# Edits at the Surface of TrmB

The target is the sugar-specific transcriptional regulator TrmB from Planctomycetaceae.

Target sequence: MKKSAKATKKKPVVVSHSEGANKQVLTKSLKSTSTKESSRPLEHARWTFLTNHAHVLIVLHENSQMVLREVAVAVGITERAVQRIVQDLEEGGFIKRVKVGRKNQYTVIEDKSLRHPIEAHRQIGDLLSLISEK

Starting binder, a minibinder of 73 residues: GRVSRREQREAGRMFAAAGNYSDALDFYELVELIQSGKMSRREALREARDYESFDTPEHQFAARLLRQAIRAQ

Here is the predicted structure of the unmutated complex.
Amino acid sequence: MKKSAKATKKKPVVVSHSEGANKQVLTKSLKSTSTKESSRPLEHARWTFLTNHAHVLIVLHENSQMVLREVAVAVGITERAVQRIVQDLEEGGFIKRVKVGRKNQYTVIEDKSLRHPIEAHRQIGDLLSLISEK
Amino acid sequence: GRVSRREQREAGRMFAAAGNYSDALDFYELVELIQSGKMSRREALREARDYESFDTPEHQFAARLLRQAIRAQ
């Protein structure tokens, strides 16, 4: 059995204050979490395999007329950071921006090589194919 | 007063722990622009509000520091 030894896995415990599941009698764990959670998922502890440049690229590929404020929300970074990333991508030749009516339309240049020497034998289109939902 | 280097590093570490290096880098630039007088008060307030729009601890802390820098002008 059992039964007992596994209980420690779920201590409500104490405390480490996993999101509200924690209990800790002694700690006034009561007050610390008064701030409201974001309307979109928080990035928790949470390095990612891809940089925000890749995230912006993927989002613009999926939604070519997206407003940069919306890109910022989708990626979870400020609009200023998105603007810098779009500038980097544009200057590097990874995207083109054209006006269509009152909106920008972004086109991702898929036959351009990835930048880091470890990945330079592959192209942007390979990255998009790996991640794209279509 | 001015936003200290220690305060800036604290915000940067919070962003790094969240994997958000993009906002960390822009935050440092924003503090520099505000404290050197190269960004208008109106533009600086707009940036602070953008940080405030995210409910994460790192964005909220950074926004408070941006407003501190603005007030010190």

Every structure and every outcome described here is computed by a structure prediction model, not measured, and real binding may differ.

## Trial 1: Phe54Glu

The starting design is our first reference. Its Phe54 sits in a loop, resting against the target's Gly76, Ile77 and Thr78. The edit puts Glu there, trading an aromatic ring for a charged chain.

Predicted status of Phe54Glu: affinity strongly diminished versus the reference, which stays as it is. The model finds no placement it trusts for the variant, so there are no new contacts to read. A likely reason is that a negative charge is a poor substitute for a ring lying against nonpolar Ile77.

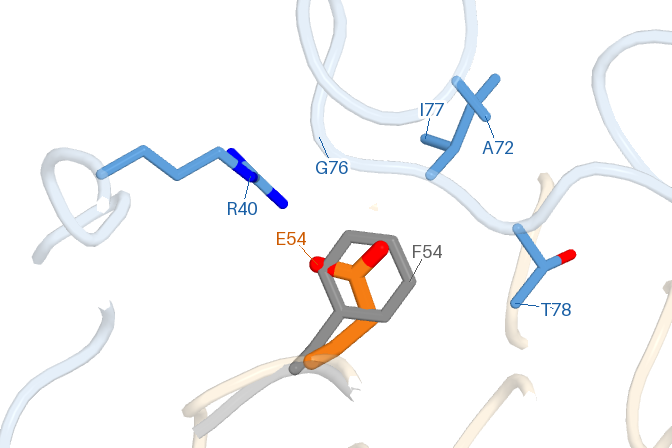
Phe54Glu laid onto the earlier design's pose, with the old side chain in gray, the new one in orange and target residues, including Gly76, Ile77 and Thr78, in blue. These views use one predicted model apiece and draw its polar contacts as dashes; the description keeps to bonds found in a majority of the models.

## Trial 2: Asp50Phe

Asp50 is on the binder's helix 3. It forms a salt bridge with the target's Arg69, touches Thr78, and hydrogen-bonds to the backbone of Glu79. The edit swaps this small acid for a large aromatic residue.

Against the target, the Asp50Phe form is predicted to perform far worse than the reference, so Asp50 stays. Again the model commits to no pose. Phe has no charge and no hydrogen-bonding group in its side chain, so it probably cannot replace the polar contacts Asp50 makes.

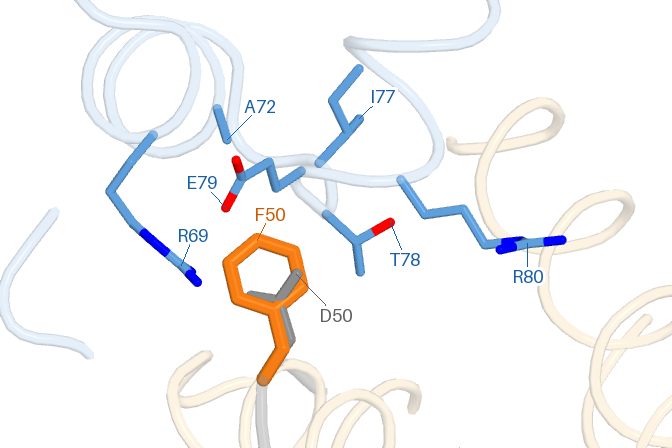
Asp50Phe laid onto the earlier design's pose, with target residues including Arg69, Thr78 and Glu79.

## Trial 3: Leu30Glu

Leu30, on helix 2, lies along the target's Arg80. Three acids of the binder, Asp26, Glu29 and Glu47, also reach that arginine. The edit adds a fourth.

For the Leu30Glu variant, binding to the target probably deteriorates, and the reference is unchanged. Yet the contacts look richer. Glu30 still lies against Arg80 and now forms a salt bridge with it. The pose shifts, and elsewhere Glu43 pairs with Arg80, Ser53 hydrogen-bonds to the target's Lys9, and Phe54 reaches Ala7. Perhaps another acid adds little where several already crowd one arginine. The contact list alone does not account for the loss.

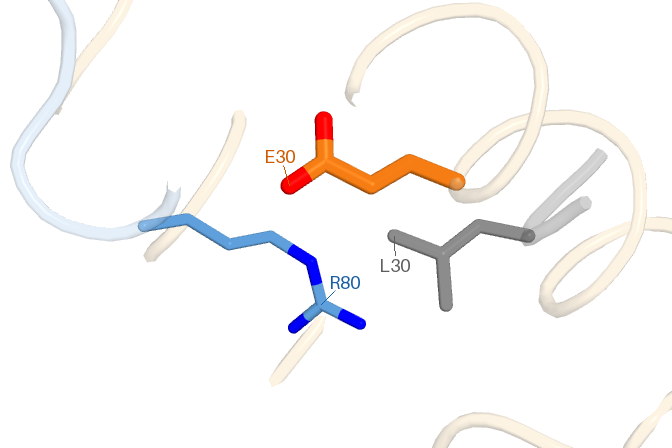
Close-up of Leu30Glu beside the target's Arg80.

## Trial 4: Gly19Asp/Asp50Glu

Two edits arrive together. Gly19, in the loop after helix 1, makes only light contact with the target's Arg46 and Trp47, and the edit gives it an acidic side chain. At position 50 the acid remains but grows longer, from Asp to Glu.

Predicted status of Gly19Asp/Asp50Glu: affinity improved over the reference. Both edits are carried forward. In a shifted pose, Asp19 rests against Trp47 and hydrogen-bonds to Thr48, to both its side chain and its backbone. Glu50 keeps Thr78 and the bond to the backbone of Glu79, but gives up the salt bridge with Arg69. The new polar contacts at position 19 may well help, though the pair was never separated.

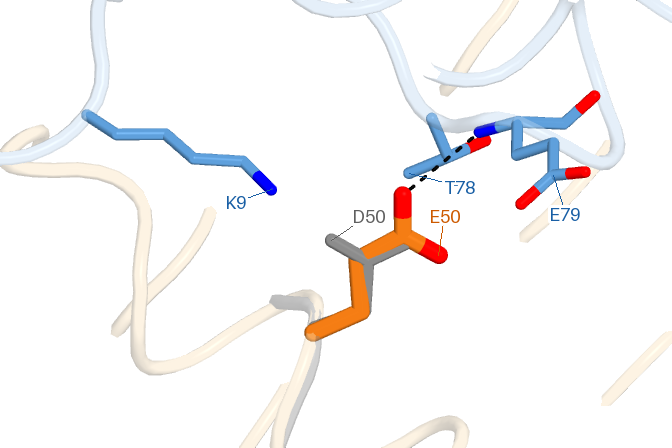
Asp50Glu, with the old binder laid onto the new pose and the target's Lys9, Thr78 and Glu79 drawn.

## Trial 5: Asp19Met/Tyr51Thr

The reference now has Asp19, with its contacts to the target's Trp47 and Thr48. Tyr51, on helix 3, lies against Thr78. One edit replaces the acid with flexible, nonpolar Met, and the other trims Tyr to Thr.

Against the target, the Asp19Met/Tyr51Thr form is predicted to perform far worse than the reference, so neither edit is kept. No trustworthy pose emerges. Thr is much smaller than Tyr and Met is nonpolar where Asp was charged, so either change could plausibly hurt. The trial cannot say which does.

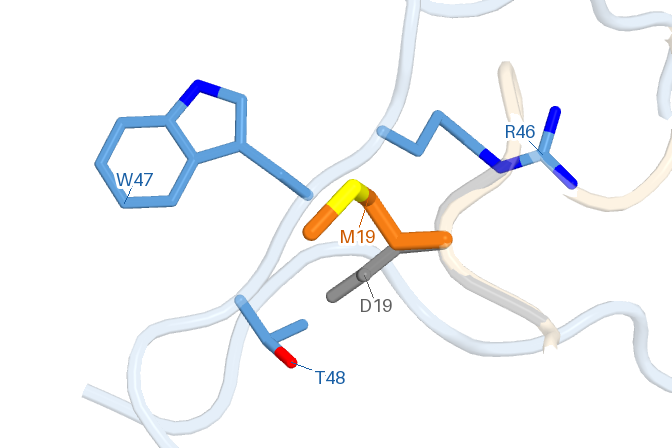
Asp19Met laid onto the earlier design's pose, with the target's Arg46, Trp47 and Thr48.

## Trial 6: Asp55Trp/Phe61Leu

Asp55 sits in the loop before helix 4. Its backbone hydrogen-bonds with the backbone of the target's Thr8, and its side chain lies by Lys10. Phe61, on helix 4, has no steady contact with the target. The edits bring Trp to position 55 and Leu to 61.

For the Asp55Trp/Phe61Leu variant, binding to the target probably deteriorates. The reference holds. Trp55 loses both Thr8 and Lys10 and only grazes Asn22, while Leu61 touches nothing on the target. Glu50 does pick up a salt bridge with Arg69, but that does not rescue the prediction. Trp lacks the negative charge that suits a neighboring lysine, which may be part of the story.

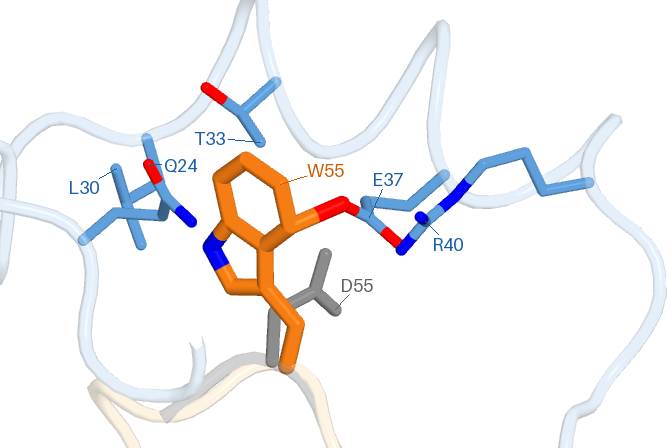
Asp55Trp, with the old binder laid onto the new pose and target residues including Gln24, Leu30 and Arg40.

## Trial 7: Phe61Tyr

Here position 61 is changed alone. Phe61 makes no steady contact with the target, and Tyr differs from it by a single hydroxyl group.

Predicted status of Phe61Tyr: affinity retained from the reference, which keeps its Phe. The pose shifts, but Tyr61 also finds no steady partner on the target. A small change to a side chain away from the interface would be expected to matter little.

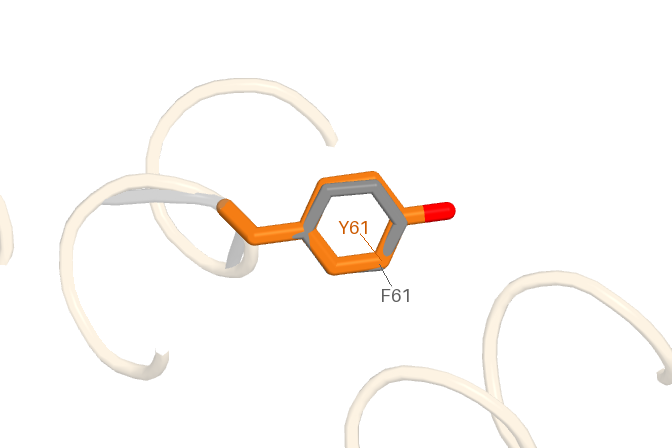
Phe61Tyr, with the old binder laid onto the new pose and no target residue close enough to be drawn.

## Trial 8: Glu10Lys/Phe54Leu

Glu10, on helix 1, has no steady target contact, and the edit reverses its charge. Phe54 now rests against the target's Ala7, Lys9, Gly76, Ile77 and Thr78. Leu keeps that position nonpolar but removes the ring.

Against the target, the Glu10Lys/Phe54Leu form is predicted to perform far worse than the reference, and both edits are dropped. The model offers no confident arrangement. Leu is smaller than Phe and not aromatic, so it may cover this patch less well, but the charge reversal at position 10 could also contribute.

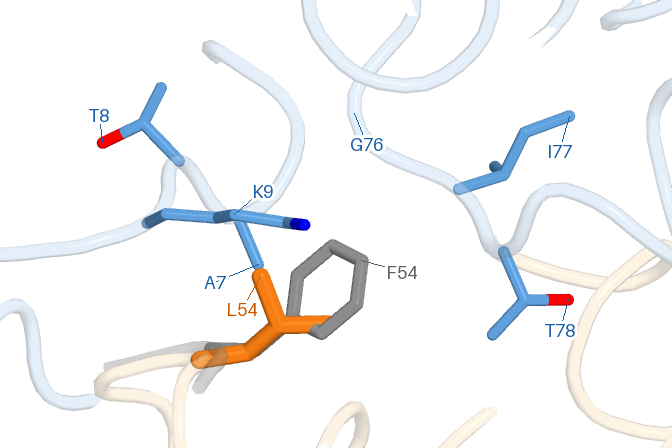
Phe54Leu laid onto the earlier design's pose, with target residues including Ala7, Gly76, Ile77 and Thr78.

## Trial 9: Asp19Leu/Asp55Glu

Asp19 still holds the target's Trp47 and Thr48, and Asp55 still sits by Thr8 and Lys10. The edits replace the first acid with nonpolar Leu and lengthen the second to Glu.

For the Asp19Leu/Asp55Glu variant, binding to the target probably deteriorates badly, so the reference stands. This time there is a pose to inspect, and it has shifted. Leu19 rests against Trp47 and His17 but loses the hydrogen bonds to Thr48. Glu55 stays near Lys10, while the backbone link to Thr8 disappears. A purely nonpolar side chain may suit position 19 poorly, though the change at 55 is tangled up in the result.

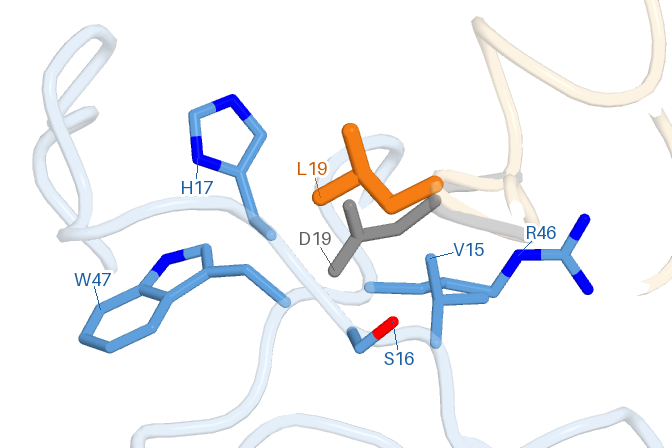
Asp19Leu, with the old binder laid onto the new pose and target residues including His17, Arg46 and Trp47.

## Trial 10: Asp23Pro/Leu33Phe

Asp23, on helix 2, lies against the target's Ile77 and Thr78 and hydrogen-bonds to Thr78, both side chain and backbone. Leu33, further along the same helix, only brushes Arg80. The edits bring in Pro and Phe.

Predicted status of Asp23Pro/Leu33Phe: affinity strongly diminished versus the reference, which remains in place. No pose is reliable enough to read. Pro tends to disturb helices and cannot make the side-chain hydrogen bonds of Asp, so it is a reasonable suspect, but Phe33 is not cleared.

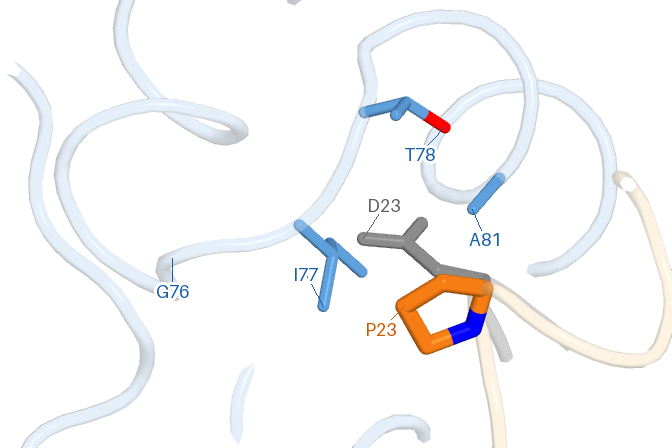
Asp23Pro laid onto the earlier design's pose, with target residues including Gly76, Ile77 and Thr78.

## Trial 11: Asn20Ser/Glu29Asp

Asn20, in the loop before helix 2, lightly touches the target's Asn52, Gly76 and Ile77. Glu29, on helix 2, forms salt bridges with Arg80 and Arg84. Both edits are conservative on paper: a smaller polar residue, and a shorter acid.

Against the target, the Asn20Ser/Glu29Asp form is predicted to perform far worse than the reference. Neither edit carries over, and the model settles on no pose. Asp has the charge of Glu but less reach, which may weaken its hold on the two arginines. The share owed to Ser20 is unknown.

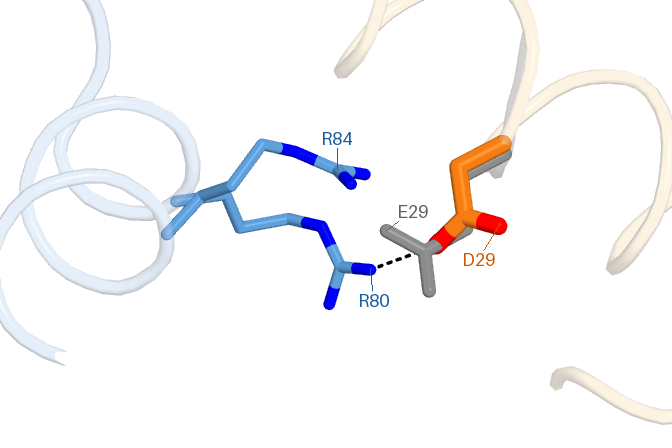
Close-up of Glu29Asp with the target's Arg80 and Arg84.

## Trial 12: Glu47Pro/Asp55Lys

Glu47, on helix 3, lies along the target's Arg80. Asp55 keeps its place by Thr8 and Lys10. The edits put Pro within the helix and turn the loop's acid into a base.

For the Glu47Pro/Asp55Lys variant, binding to the target probably deteriorates badly, and the reference is kept. The pose shifts, Pro47 has only a slight touch on Arg80, and Lys55 has no steady contact at all. Lys beside the target's Lys10 would set like charges together, a plausible cause, though Pro in a helix may do harm too.

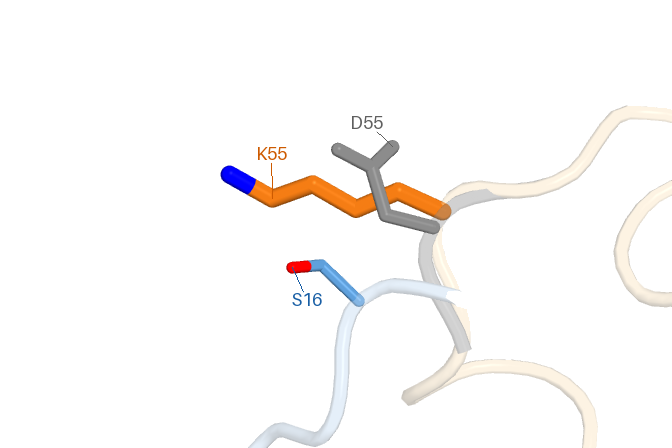
Asp55Lys, with the old binder laid onto the new pose and the target's Ser16 drawn.

## Trial 13: Asp19His/Asp26Gln

Position 19 returns, with Asp19 still on the target's Trp47 and Thr48. Asp26, on helix 2, hydrogen-bonds to Thr78 and forms a salt bridge with Arg80. The edits replace both acids with side chains that are polar but carry no negative charge.

Predicted status of Asp19His/Asp26Gln: affinity improved over the reference. Both edits are carried forward. In the shifted pose, His19 lies against Arg46 and Trp47, without the bonds to Thr48. Gln26 hydrogen-bonds to Arg80 and also touches Ala81. Glu47 gains a salt bridge with Arg80, while Glu58 loses one with Arg46. The aromatic ring of His may suit Trp47, but the two edits cannot be credited separately.

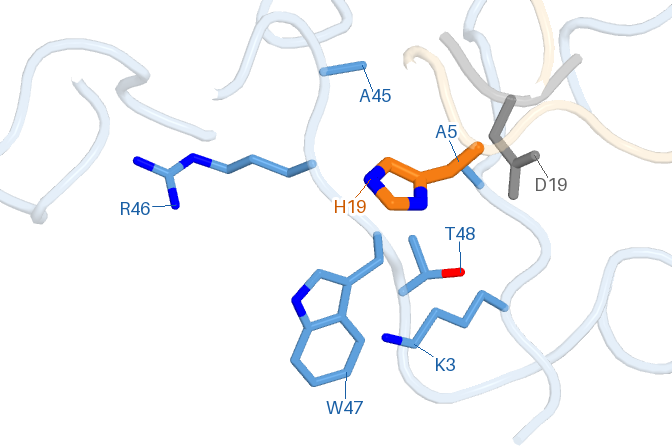
Close-up of Asp19His with target residues including Arg46, Trp47 and Thr48.

## Trial 14: Ser22Asp

Ser22, on helix 2, hydrogen-bonds to the target's Asn52 and rests against Ile77. The single edit replaces its small hydroxyl side chain with an acid.

Against the target, the Ser22Asp form is predicted to perform better than the reference, and Asp22 is carried forward. The pose shifts. Asp22 keeps the hydrogen bond to Asn52 but leaves Ile77, and Glu47 loses its salt bridge with Arg80. Asp is at least polar enough to go on serving Asn52. The listed contacts do not explain why it should do better than Ser.

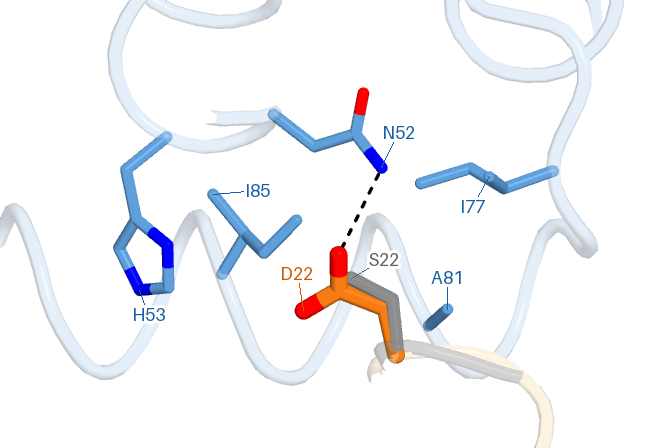
Ser22Asp, with the old binder laid onto the new pose and target residues including Asn52, His53 and Ile77.

## Trial 15: Ala18Leu/Glu47Lys

Ala18, at the end of helix 1, lightly touches the target's Arg46. Glu47 now has only a loose contact with Arg80. The edits enlarge the first side chain and reverse the charge of the second.

For the Ala18Leu/Glu47Lys variant, binding to the target probably deteriorates badly, so both positions stay as they were. No dependable pose is returned. Lys facing Arg80 would bring two positive charges together, which may be unfavorable, but the bulkier Leu18 could matter as well.

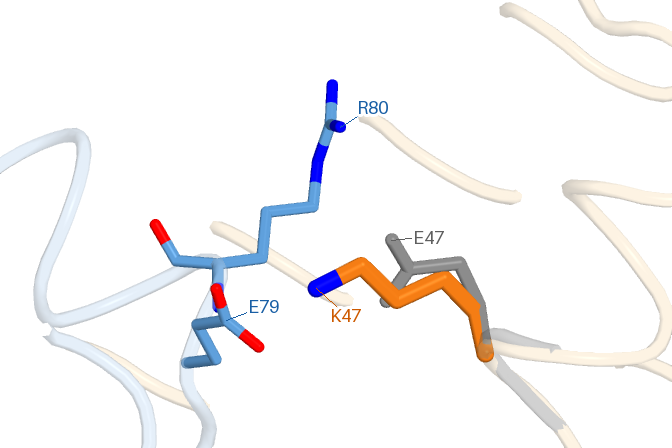
Glu47Lys laid onto the earlier design's pose, with the target's Glu79 and Arg80.

## Trial 16: Ala18Trp/Asp22Val

Ala18 still sits lightly by the target's Arg46, and Asp22 holds its hydrogen bond to Asn52. The edits bring a very large aromatic residue to 18 and a nonpolar one to 22.

Predicted status of Ala18Trp/Asp22Val: affinity strongly diminished versus the reference, which is unchanged. The variant has no pose worth reading. The side chain of Val cannot hydrogen-bond to Asn52, a likely handicap, though Trp18 may share the blame.

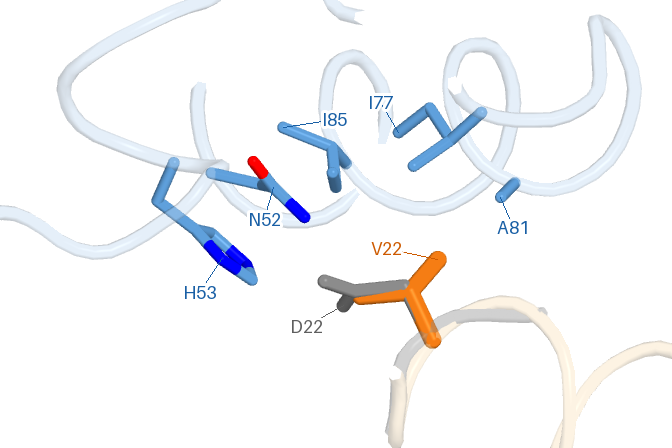
Asp22Val laid onto the earlier design's pose, with target residues including Asn52, His53 and Ile77.

## The best design

The best design is the form reached with Ser22Asp. It differs from the start by Gly19His, Ser22Asp, Asp26Gln and Asp50Glu, and is predicted to bind far better than the start.

Best sequence: GRVSRREQREAGRMFAAAHNYDDALQFYELVELIQSGKMSRREALREAREYESFDTPEHQFAARLLRQAIRAQ

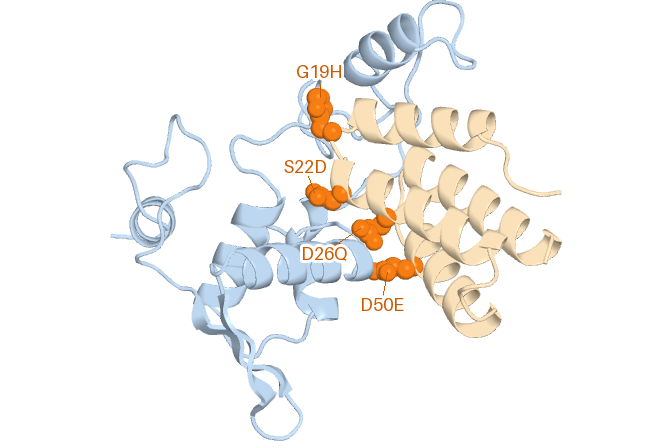
The whole final complex, with the target in pale blue, the binder in pale orange and the side chains that differ from the start as orange spheres.

## What this target wants from a binder

The predictions favor an aromatic ring at binder position 54, over the target's Ala7, Gly76, Ile77 and Thr78. Glu fails there alone, and Leu fails in a pair. Tyr51 against Thr78 looks worth keeping, on weaker evidence.

Around the target's Arg80, they favor a mix: Glu29 for charge, Gln26 for a hydrogen bond, and Leu30 for nonpolar contact. Adding an acid at 30 is predicted to hurt. At 47, both Pro and Lys appear only in losing pairs.

Polar side chains suit three more places. Position 22 needs a partner for Asn52, with Asp predicted to beat Ser. Position 23 does well with Asp on Thr78. Position 50 favors an acid that reaches the backbone of Glu79, and Phe fails there alone. At position 19, by Arg46 and Trp47, Asp and then His appear in improving pairs, while Met and Leu appear in losing ones.

Best avoided are Pro in the helices, bulk at position 18, and changes to Asp55, though each of these warnings comes from paired edits. Position 61, away from the interface, tolerates Tyr and offers little to gain.